Engineer: The target is a DUF7674 domain-containing protein from Bacteroidota, possibly a single domain of it: MNDFEKLDIFISKIVKDKLYEMVPEYSYYENEETGIYFFMNEFTSALIDEIEQSQSNKFIDNSFEFINSLGESHNLEIVNIVKVGVLEILYTSEKLKREKIEELLSEKLKPIFRSFSKYYY

The starting binder is a nanobody, numbered sequentially along its chain: EVQLVESGGGLVQPGGSLRLSCAASGRGSRLGVVGWFRQAPGQEREFVALITPRDGSTDYSDSAKGRFTISRDNAKNTVYLQMNSLKPEDTGVYFCAASGDTKVIPIYWGQGTQVTVSS

Predicted starting complex, target first:
């Protein structure tokens, strides 16, 4: 079975719908069929900007609840969306402190986040 | 745990219509995205249609556009696939799939219902 078909429109809609449900503070204007990784990159960029401006707020709190909820999924495609679409961007951001971000992650996501040390300084 | 049960499949002539139902039951049965997929013998399972409960938006495969309509009856916790202008190429087992609303974001699949379009 082709892994590409398992990352199709159904999985993408599940993740997008969950974000809109859990993070009502996030406003994103989809233009056509936005790919899930681009969509998650835009979300993560907005989250990074908000973290840089503020220590804590509703958007930040809800965003990490959402991220951590995806990390609990038994579906490997969903976990990979979190790893690549969110965690890698958080890890490599020069605007953030990695130890602070790690503290906000669930116990399931912490080792995934730390694993990026193999590839980045 | 949610269980999905498809119904409404059968034998129909080309050009005919069928309406498939996907009924959800079980504790915690509020569903996220619900989709229909189909699988013909010797082929991969392919996407047909989905509906998103939050805003009611729908998406269709190219082969379904203009012929199939997905809809939802919230009172019955049931999703329908109205299939019109059926073609032999639509023959296959039709599966309902849905995301749950729990933390682990489970994906549930039904057992499938056979649709046969006989020329």
């Amino acid at each position: 079975m082709n892994d590409f078909e398992k990352l199709d429109i159904f999985i993408s809609k599940i993740v997008k719908d969950k974000l809109y449900e859990m993070v009502p503070e996030y406003s994103y204007y989809e233009n056509e069929e936005t790919g899930i990784y681009f969509f998650m990159n835009e979300f993560t960029s907005a989250l990074i900007d908000e973290i840089e401006q503020s220590q804590s707020n509703k958007f930040i709190d809800n965003s990490f609840e959402f991220i951590n909820s995806l990390g609990e999924s038994h579906n490997l495609e969903i976990v990979n969306i979190v790893k690549v679409g969110v965690l890698e961007i958080l890890y490599t951001s020069e605007k953030l402190k990695r130890e602070k971000i790690e503290e906000l992650l669930s116990e399931k996501l912490k080792p995934i986040f730390r694993s990026f040390s193999k590839y980045y300084y | 745990e949610v269980q999905l049960v498809e119904s409404g499949g059968g034998l129909v002539q080309p050009g005919g219509s069928l309406r498939l139902s996907c009924a959800a039951s079980g504790r915690g049965s509020r569903l996220g995205v619900v989709g229909w997929f189909r699988q013909a013998p010797g082929q991969e399972r392919e996407f047909v249609a989905l509906i998103t409960p939050r805003d009611g938006s729908t998406d269709y495969s190219d082969s379904a556009k203009g012929r199939f309509t997905i809809s939802r009856d919230n009172a019955k916790n049931t999703v329908y696939l109205q299939m019109n202008s059926l073609k032999p190429e639509d023959t296959g087992v039709y599966f309902c799939a849905a995301s749950g609303d729990t933390k682990v974001i489970p994906i549930y699949w039904g057992q499938g219902t056979q649709v046969t379009v006989s020329s």

Where do they meet?

Analyst: Mainly along a helical stretch of the target, where hydrophobic Ile9, Phe10 and Ile14 lie among charged Lys13, Asp17 and Lys18. The binder's CDR3 also reaches target Ser69, Leu70, Glu72 and the loop beginning at Ser73. All structures here are modelled, and every effect on binding is a prediction, not a measurement. Each step is compared with the parent, the best design so far.

Engineer: The first step is V33I. In CDR1, Val33 rests against target Phe10, Lys13, Ile14 and Asp17.

Analyst: The variant is far less likely to bind, by the model, and has no reliable placement on the target. An extra methylene may be hard to accommodate with this parent's neighboring residues.

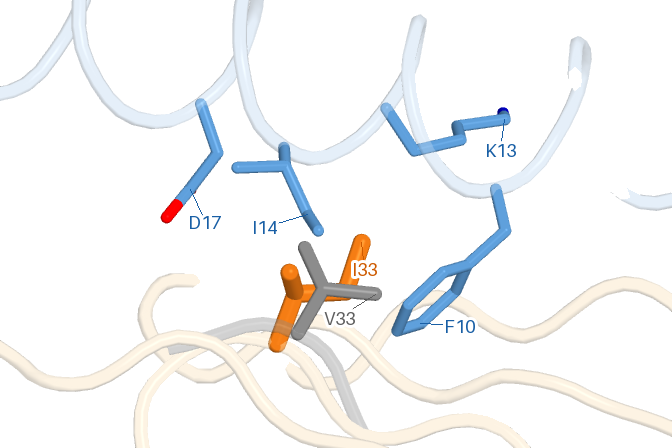
V33I beside target Phe10, Lys13, Ile14 and Asp17, with the old side chain gray, the new one orange and target residues blue. Only one of the repeated predictions is pictured each time, with dashes for its possible hydrogen bonds; only those that persist from model to model count as bonds in the text.

Engineer: What about G32N, next door? Gly32 has no consistent contact with the target.

Analyst: That is expected to reduce affinity. Asn32 only grazes target Asp17, perhaps too little to repay the loss of glycine's backbone freedom.

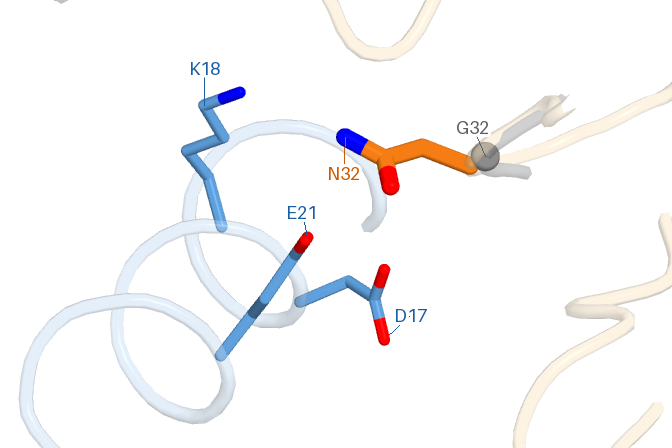
G32N near target Asp17, Lys18 and Glu21.

Engineer: Take G35S/I107Y. Gly35 in CDR1 brushes target Phe10, and Ile107 in CDR3 lies against target Ile14.

Analyst: A large reduction in affinity is expected, and the model cannot settle on a binding pose. Serine might crowd the space beside Phe10, but this pair doesn't separate the two substitutions.

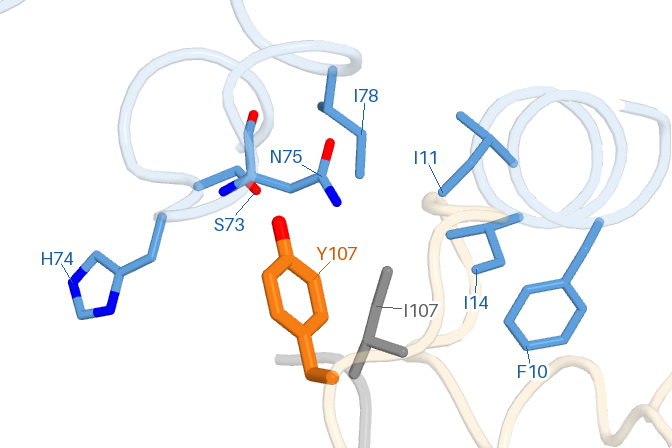
I107Y, with the variant overlaid on the parent's pose, near target Phe10, Ile11, Ile14 and Asn75.

Engineer: And V34H/A97L/I105M? Val34 in CDR1 skims target Phe10. In CDR3, Ala97 packs against that ring, and Ile105 against target Lys18 and Leu70.

Analyst: By the model, this one is less likely to bind. His34 and Leu97 keep similar contacts and Met105 adds target Ile14 and Ile78, but binder Lys103 loses its backbone hydrogen bond to target Ser69. Added bulk may shift the loop, though no single substitution can be blamed.

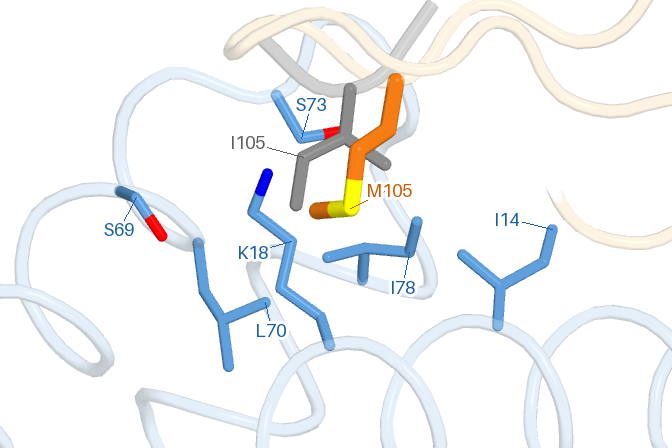
I105M among target Ile14, Lys18, Leu70 and Ile78.

Engineer: How does T102E fare? Thr102, in CDR3, only just reaches target Lys18.

Analyst: Expected affinity is essentially unchanged. Glu102 also stays at the fringe of Lys18 and forms no salt bridge, so the charge probably faces solvent. The parent stays.

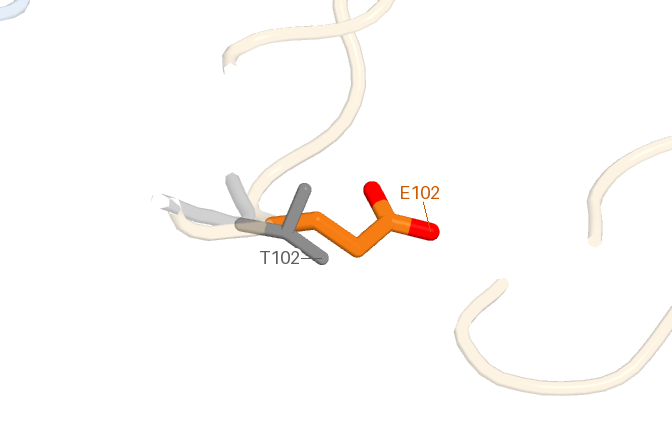
T102E, with no target residue close enough to be drawn.

Engineer: Next is L50H. Leu50 in CDR2 sits against target Ile9 and Lys13.

Analyst: The model makes binding much less likely and finds no dependable pose. Polar histidine is probably a poor partner for Ile9 and the hydrocarbon stem of Lys13.

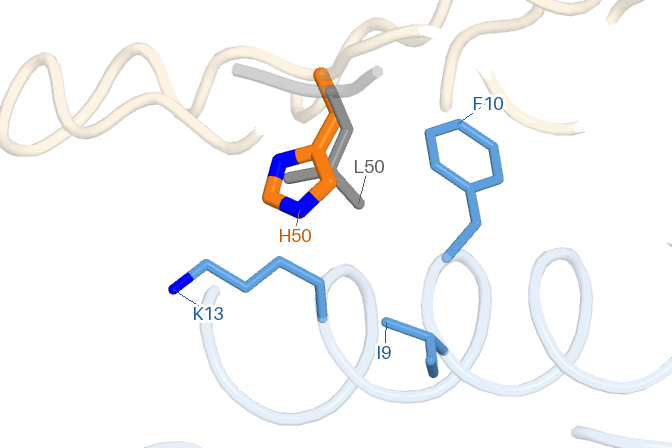
L50H beside target Ile9, Phe10 and Lys13.

Engineer: What of P53V/P106E? Neither proline, in CDR2 and CDR3 respectively, touches the target steadily.

Analyst: Together they are expected to enhance affinity, and this becomes the parent. Val53 makes no steady contact, while Glu106 lies against target His74 and hydrogen-bonds to its side chain and backbone. Binder Lys103 gains a salt bridge to target Glu65, and binder Thr102 a backbone hydrogen bond to target Lys18. The new bonds could help, but so could freeing either loop from proline.

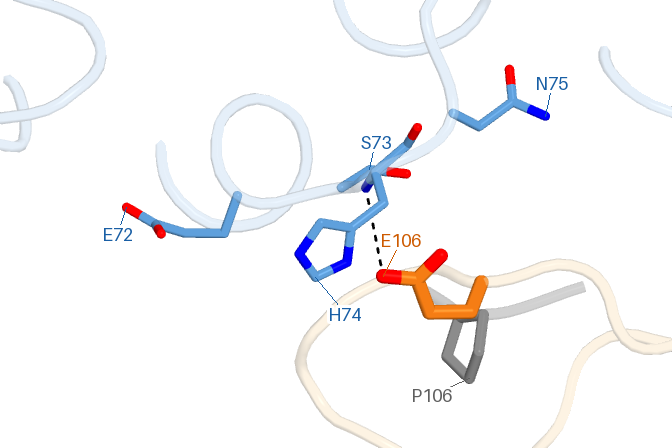
P106E near target Glu72, Ser73, His74 and Asn75.

Engineer: On that parent, consider V33I/S99T/I105F. Val33 has its original contacts, and Ser99 in CDR3 touches target Ile14. Ile105 meets target Lys18, Leu70 and Ile78, with a backbone hydrogen bond to Ser73.

Analyst: This combination is expected to reduce affinity sharply. Ile33 and Thr99 keep their predecessors' contacts, and Phe105 adds target Phe66 and Ser69, but binder Arg54 loses its salt bridge to target Asp17. The ring may push CDR3 out of place, although Ile33 is also a suspect.

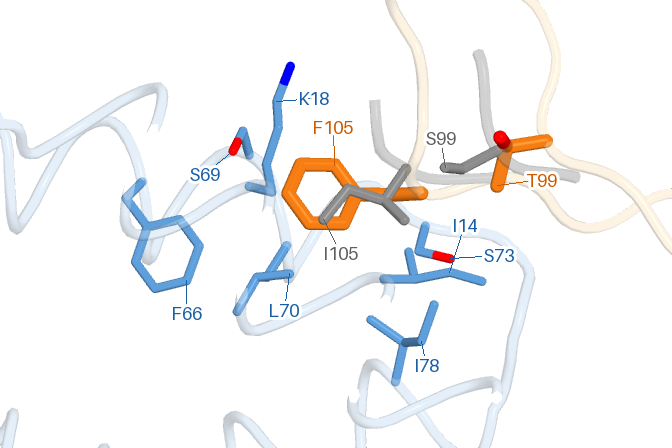
I105F and S99T with target Ile14, Lys18, Phe66, Leu70 and Ile78.

Engineer: Then I105H/E106V, replacing that same isoleucine and the glutamate bonded to target His74?

Analyst: Binding is far less likely, by the model. His105 keeps target Lys18 and Leu70 but loses Ile78 and the Ser73 bond, while Val106 has no lasting contact. A polar ring in a largely hydrophobic recess is a plausible cause, though both positions give something up.

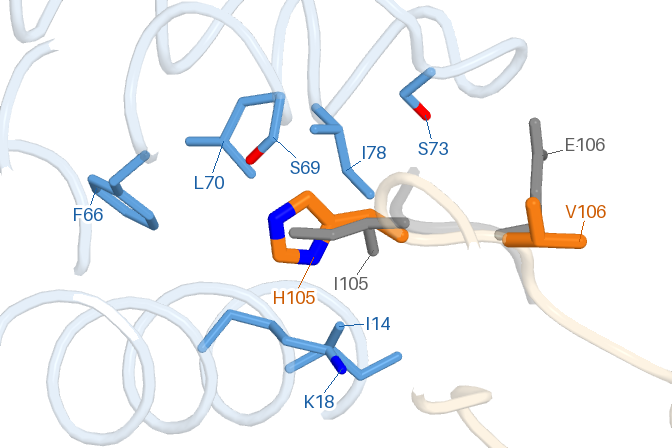
I105H and E106V with target Lys18, Leu70, Ser73 and Ile78.

Engineer: What does L50W do? In this parent, Leu50 covers target Ile9, Phe10 and Lys13.

Analyst: It is about as likely to bind, by the model, and isn't carried forward. Trp50 covers the same residues. Since this larger ring is tolerated, histidine's trouble was probably polarity rather than size.

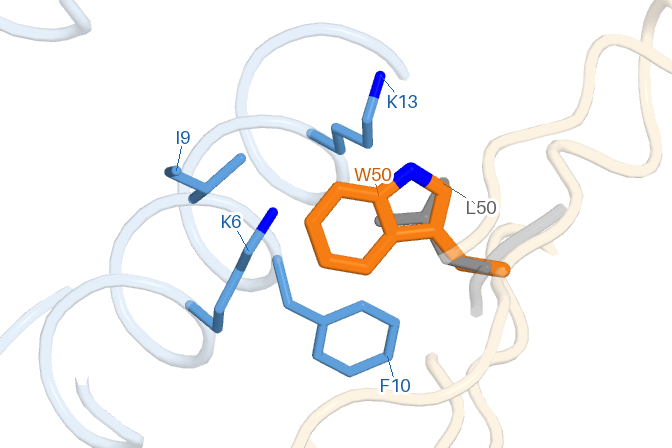
L50W beside target Lys6, Ile9, Phe10 and Lys13.

Engineer: And E106L alone, at the glutamate that hydrogen-bonds to target His74?

Analyst: No real change in affinity is expected, so Glu106 stays. Leu106 has no steady contact, which suggests those hydrogen bonds are dispensable. The earlier gain may owe more to removing a proline, and the I105H/E106V loss more to His105, though leucine is not valine.

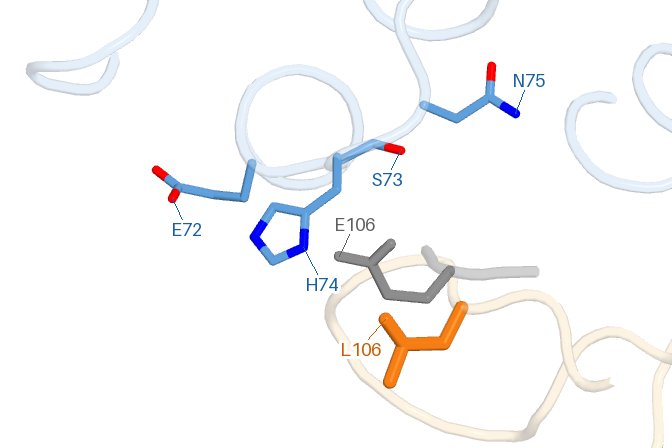
E106L near target Glu72, Ser73, His74 and Asn75.

Engineer: Take I107Q. Ile107 now nestles against target Phe10, Ile11 and Ile14.

Analyst: The substitution is expected to reduce affinity. Gln107 retains only Phe10. An amide likely covers this hydrophobic patch poorly, and a new salt bridge from binder Asp59 to target Lys13 doesn't make up for it.

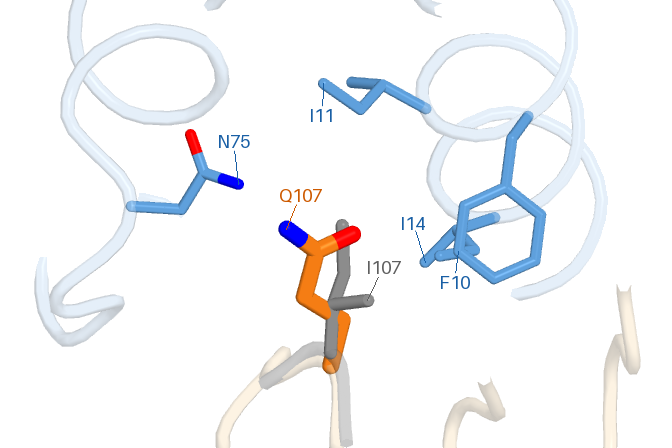
I107Q beside target Phe10, Ile11, Ile14 and Asn75.

Engineer: How about I107Y by itself, replacing the isoleucine on that patch?

Analyst: Predicted affinity holds about level, and Ile107 is kept. Tyr107 preserves the hydrophobic contacts and hydrogen-bonds to target Asn75, so a ring seems to serve as well here. That points to Ser35 in the G35S/I107Y result, although the parent differed.

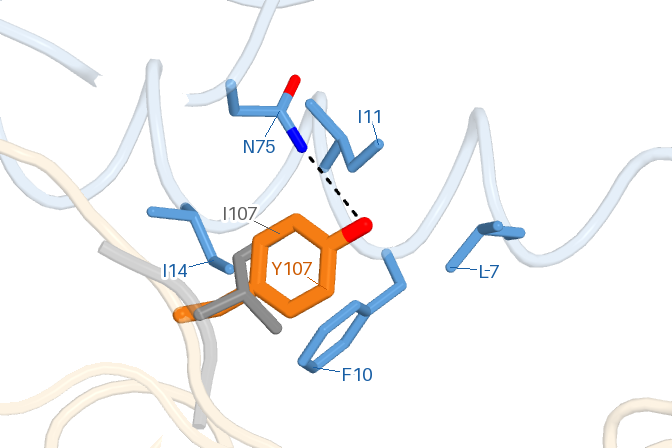
I107Y with target Phe10, Ile11, Ile14 and Asn75.

Engineer: Now S99T alone, where Ser99 touches target Ile14.

Analyst: This is more likely to bind, by the model, and becomes the parent. Thr99 still meets Ile14, and its extra methyl probably fits that hydrophobic side chain more snugly. Elsewhere, binder Phe47 regains target Ile9 and binder Lys103 reaches target Met22. Threonine was thus unlikely to be the problem in V33I/S99T/I105F.

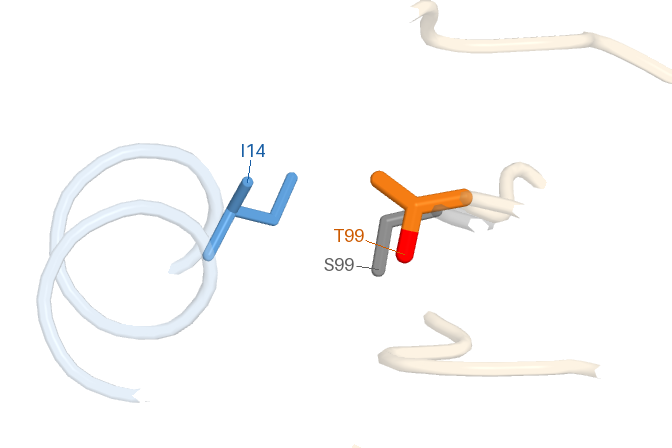
S99T beside target Ile14.

Engineer: Consider V33I/R54H/G100I. Val33 still touches target Phe10, Lys13, Ile14 and Asp17. Arg54 in CDR2 forms a salt bridge with target Asp17 and leans on Tyr20, while Gly100 in CDR3 has no steady contact.

Analyst: The set is expected to enhance affinity, making it the new parent. Ile33 keeps valine's contacts, His54 hydrogen-bonds to Asp17, and Ile100 doesn't engage the target consistently. Binder Asp101 also ends up near the like charge of target Glu21. These contacts don't explain the gain, and no substitution can take sole credit. Ile33 was very costly alone in the starting design, so its effect seems to depend on its surroundings.

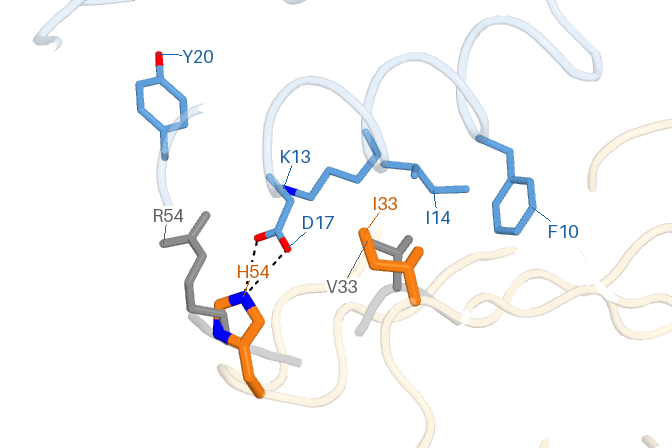
V33I and R54H with target Phe10, Lys13, Ile14, Asp17 and Tyr20.

Engineer: What about T99N? Thr99 rests on target Ile14.

Analyst: By the model, it is less likely to bind. Asn99 still reaches Ile14, but binder Phe47 and Leu50 both lose target Ile9. A polar amide probably matches Ile14 less well than threonine's methyl.

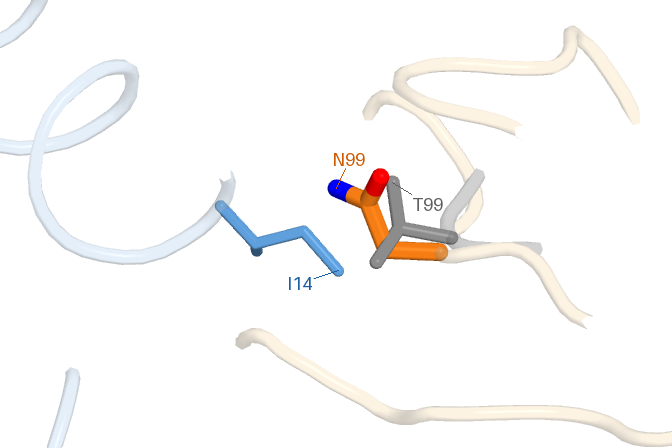
T99N beside target Ile14.

Engineer: And I105Y? Ile105 now packs among target Ile14, Lys18, Leu70 and Ile78, with its backbone bonded to Ser73.

Analyst: Expect a large reduction in affinity. Tyr105 keeps Lys18, Leu70 and the Ser73 bond, but trades Ile14 and Ile78 for packing on Ser69 and Ser73. Binder Thr102 loses its bond to Lys18. The recess seems to suit a compact branched chain better than a ring, consistent with the phenylalanine and histidine variants.

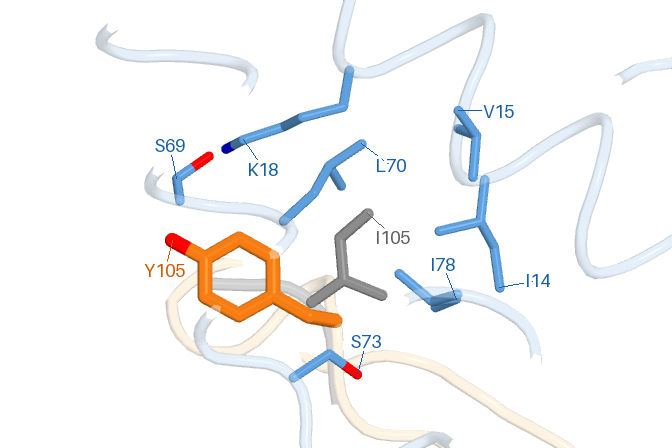
I105Y among target Ile14, Lys18, Ser69, Leu70, Ser73 and Ile78.

Engineer: What happens with A98P? Ala98, near the start of CDR3, lightly touches target Phe10.

Analyst: That variant is much less likely to bind, by the model. Pro98 has no steady contact, and binder Glu46, Leu50 and Trp109 lose target Lys6, Ile9 and Leu7, respectively. Proline lacks a backbone NH and may distort the strand supporting the loop.

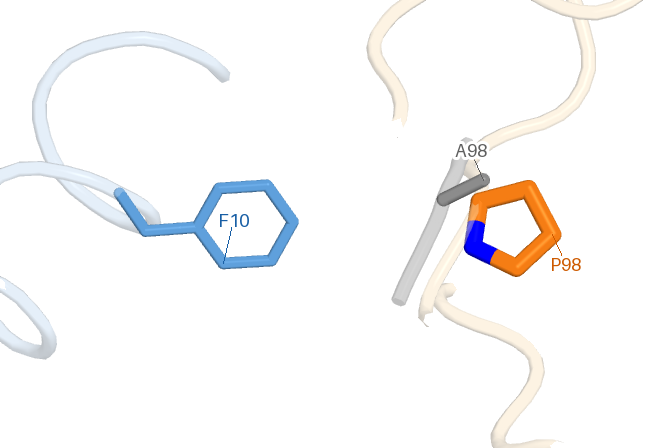
A98P near target Phe10.

Engineer: Which design comes out best overall?

Analyst: The one carrying V33I/P53V/R54H/S99T/G100I/P106E. It has a confidently modelled interface and is far more likely to bind than the start, by the model. Its sequence is: EVQLVESGGGLVQPGGSLRLSCAASGRGSRLGIVGWFRQAPGQEREFVALITVHDGSTDYSDSAKGRFTISRDNAKNTVYLQMNSLKPEDTGVYFCAATIDTKVIEIYWGQGTQVTVSS

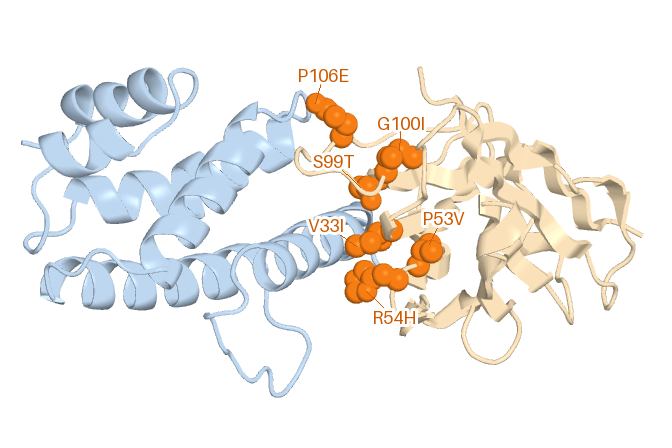
The final complex, with the target pale blue, the binder pale orange and side chains that differ from the start as orange spheres.

Engineer: So what does this target want from a binder?

Analyst: The predictions favor hydrophobic cover over target Ile9, Phe10 and Ile14, supplied by binder positions 33, 50, 97, 99 and 107 with framework Phe37 and Phe47. Position 50 takes leucine or tryptophan, 107 takes isoleucine or tyrosine, and 99 prefers threonine to serine or asparagine. Position 33 holds valine or, in the right surroundings, isoleucine. Position 105 does best with isoleucine, set among target Ile14, Lys18, Leu70 and Ile78.

Around that core, the favored designs offer target Asp17 a polar partner at binder position 54. Position 106 accepts glutamate or leucine, so its bonds to target His74 look optional. The predictions argue against histidine at 50, amides at 32, 99 and 107, rings at 105, proline at 98 and, less certainly, serine at 35. Bulkier side chains that merely touch more of the target bring no dependable gain in predicted affinity.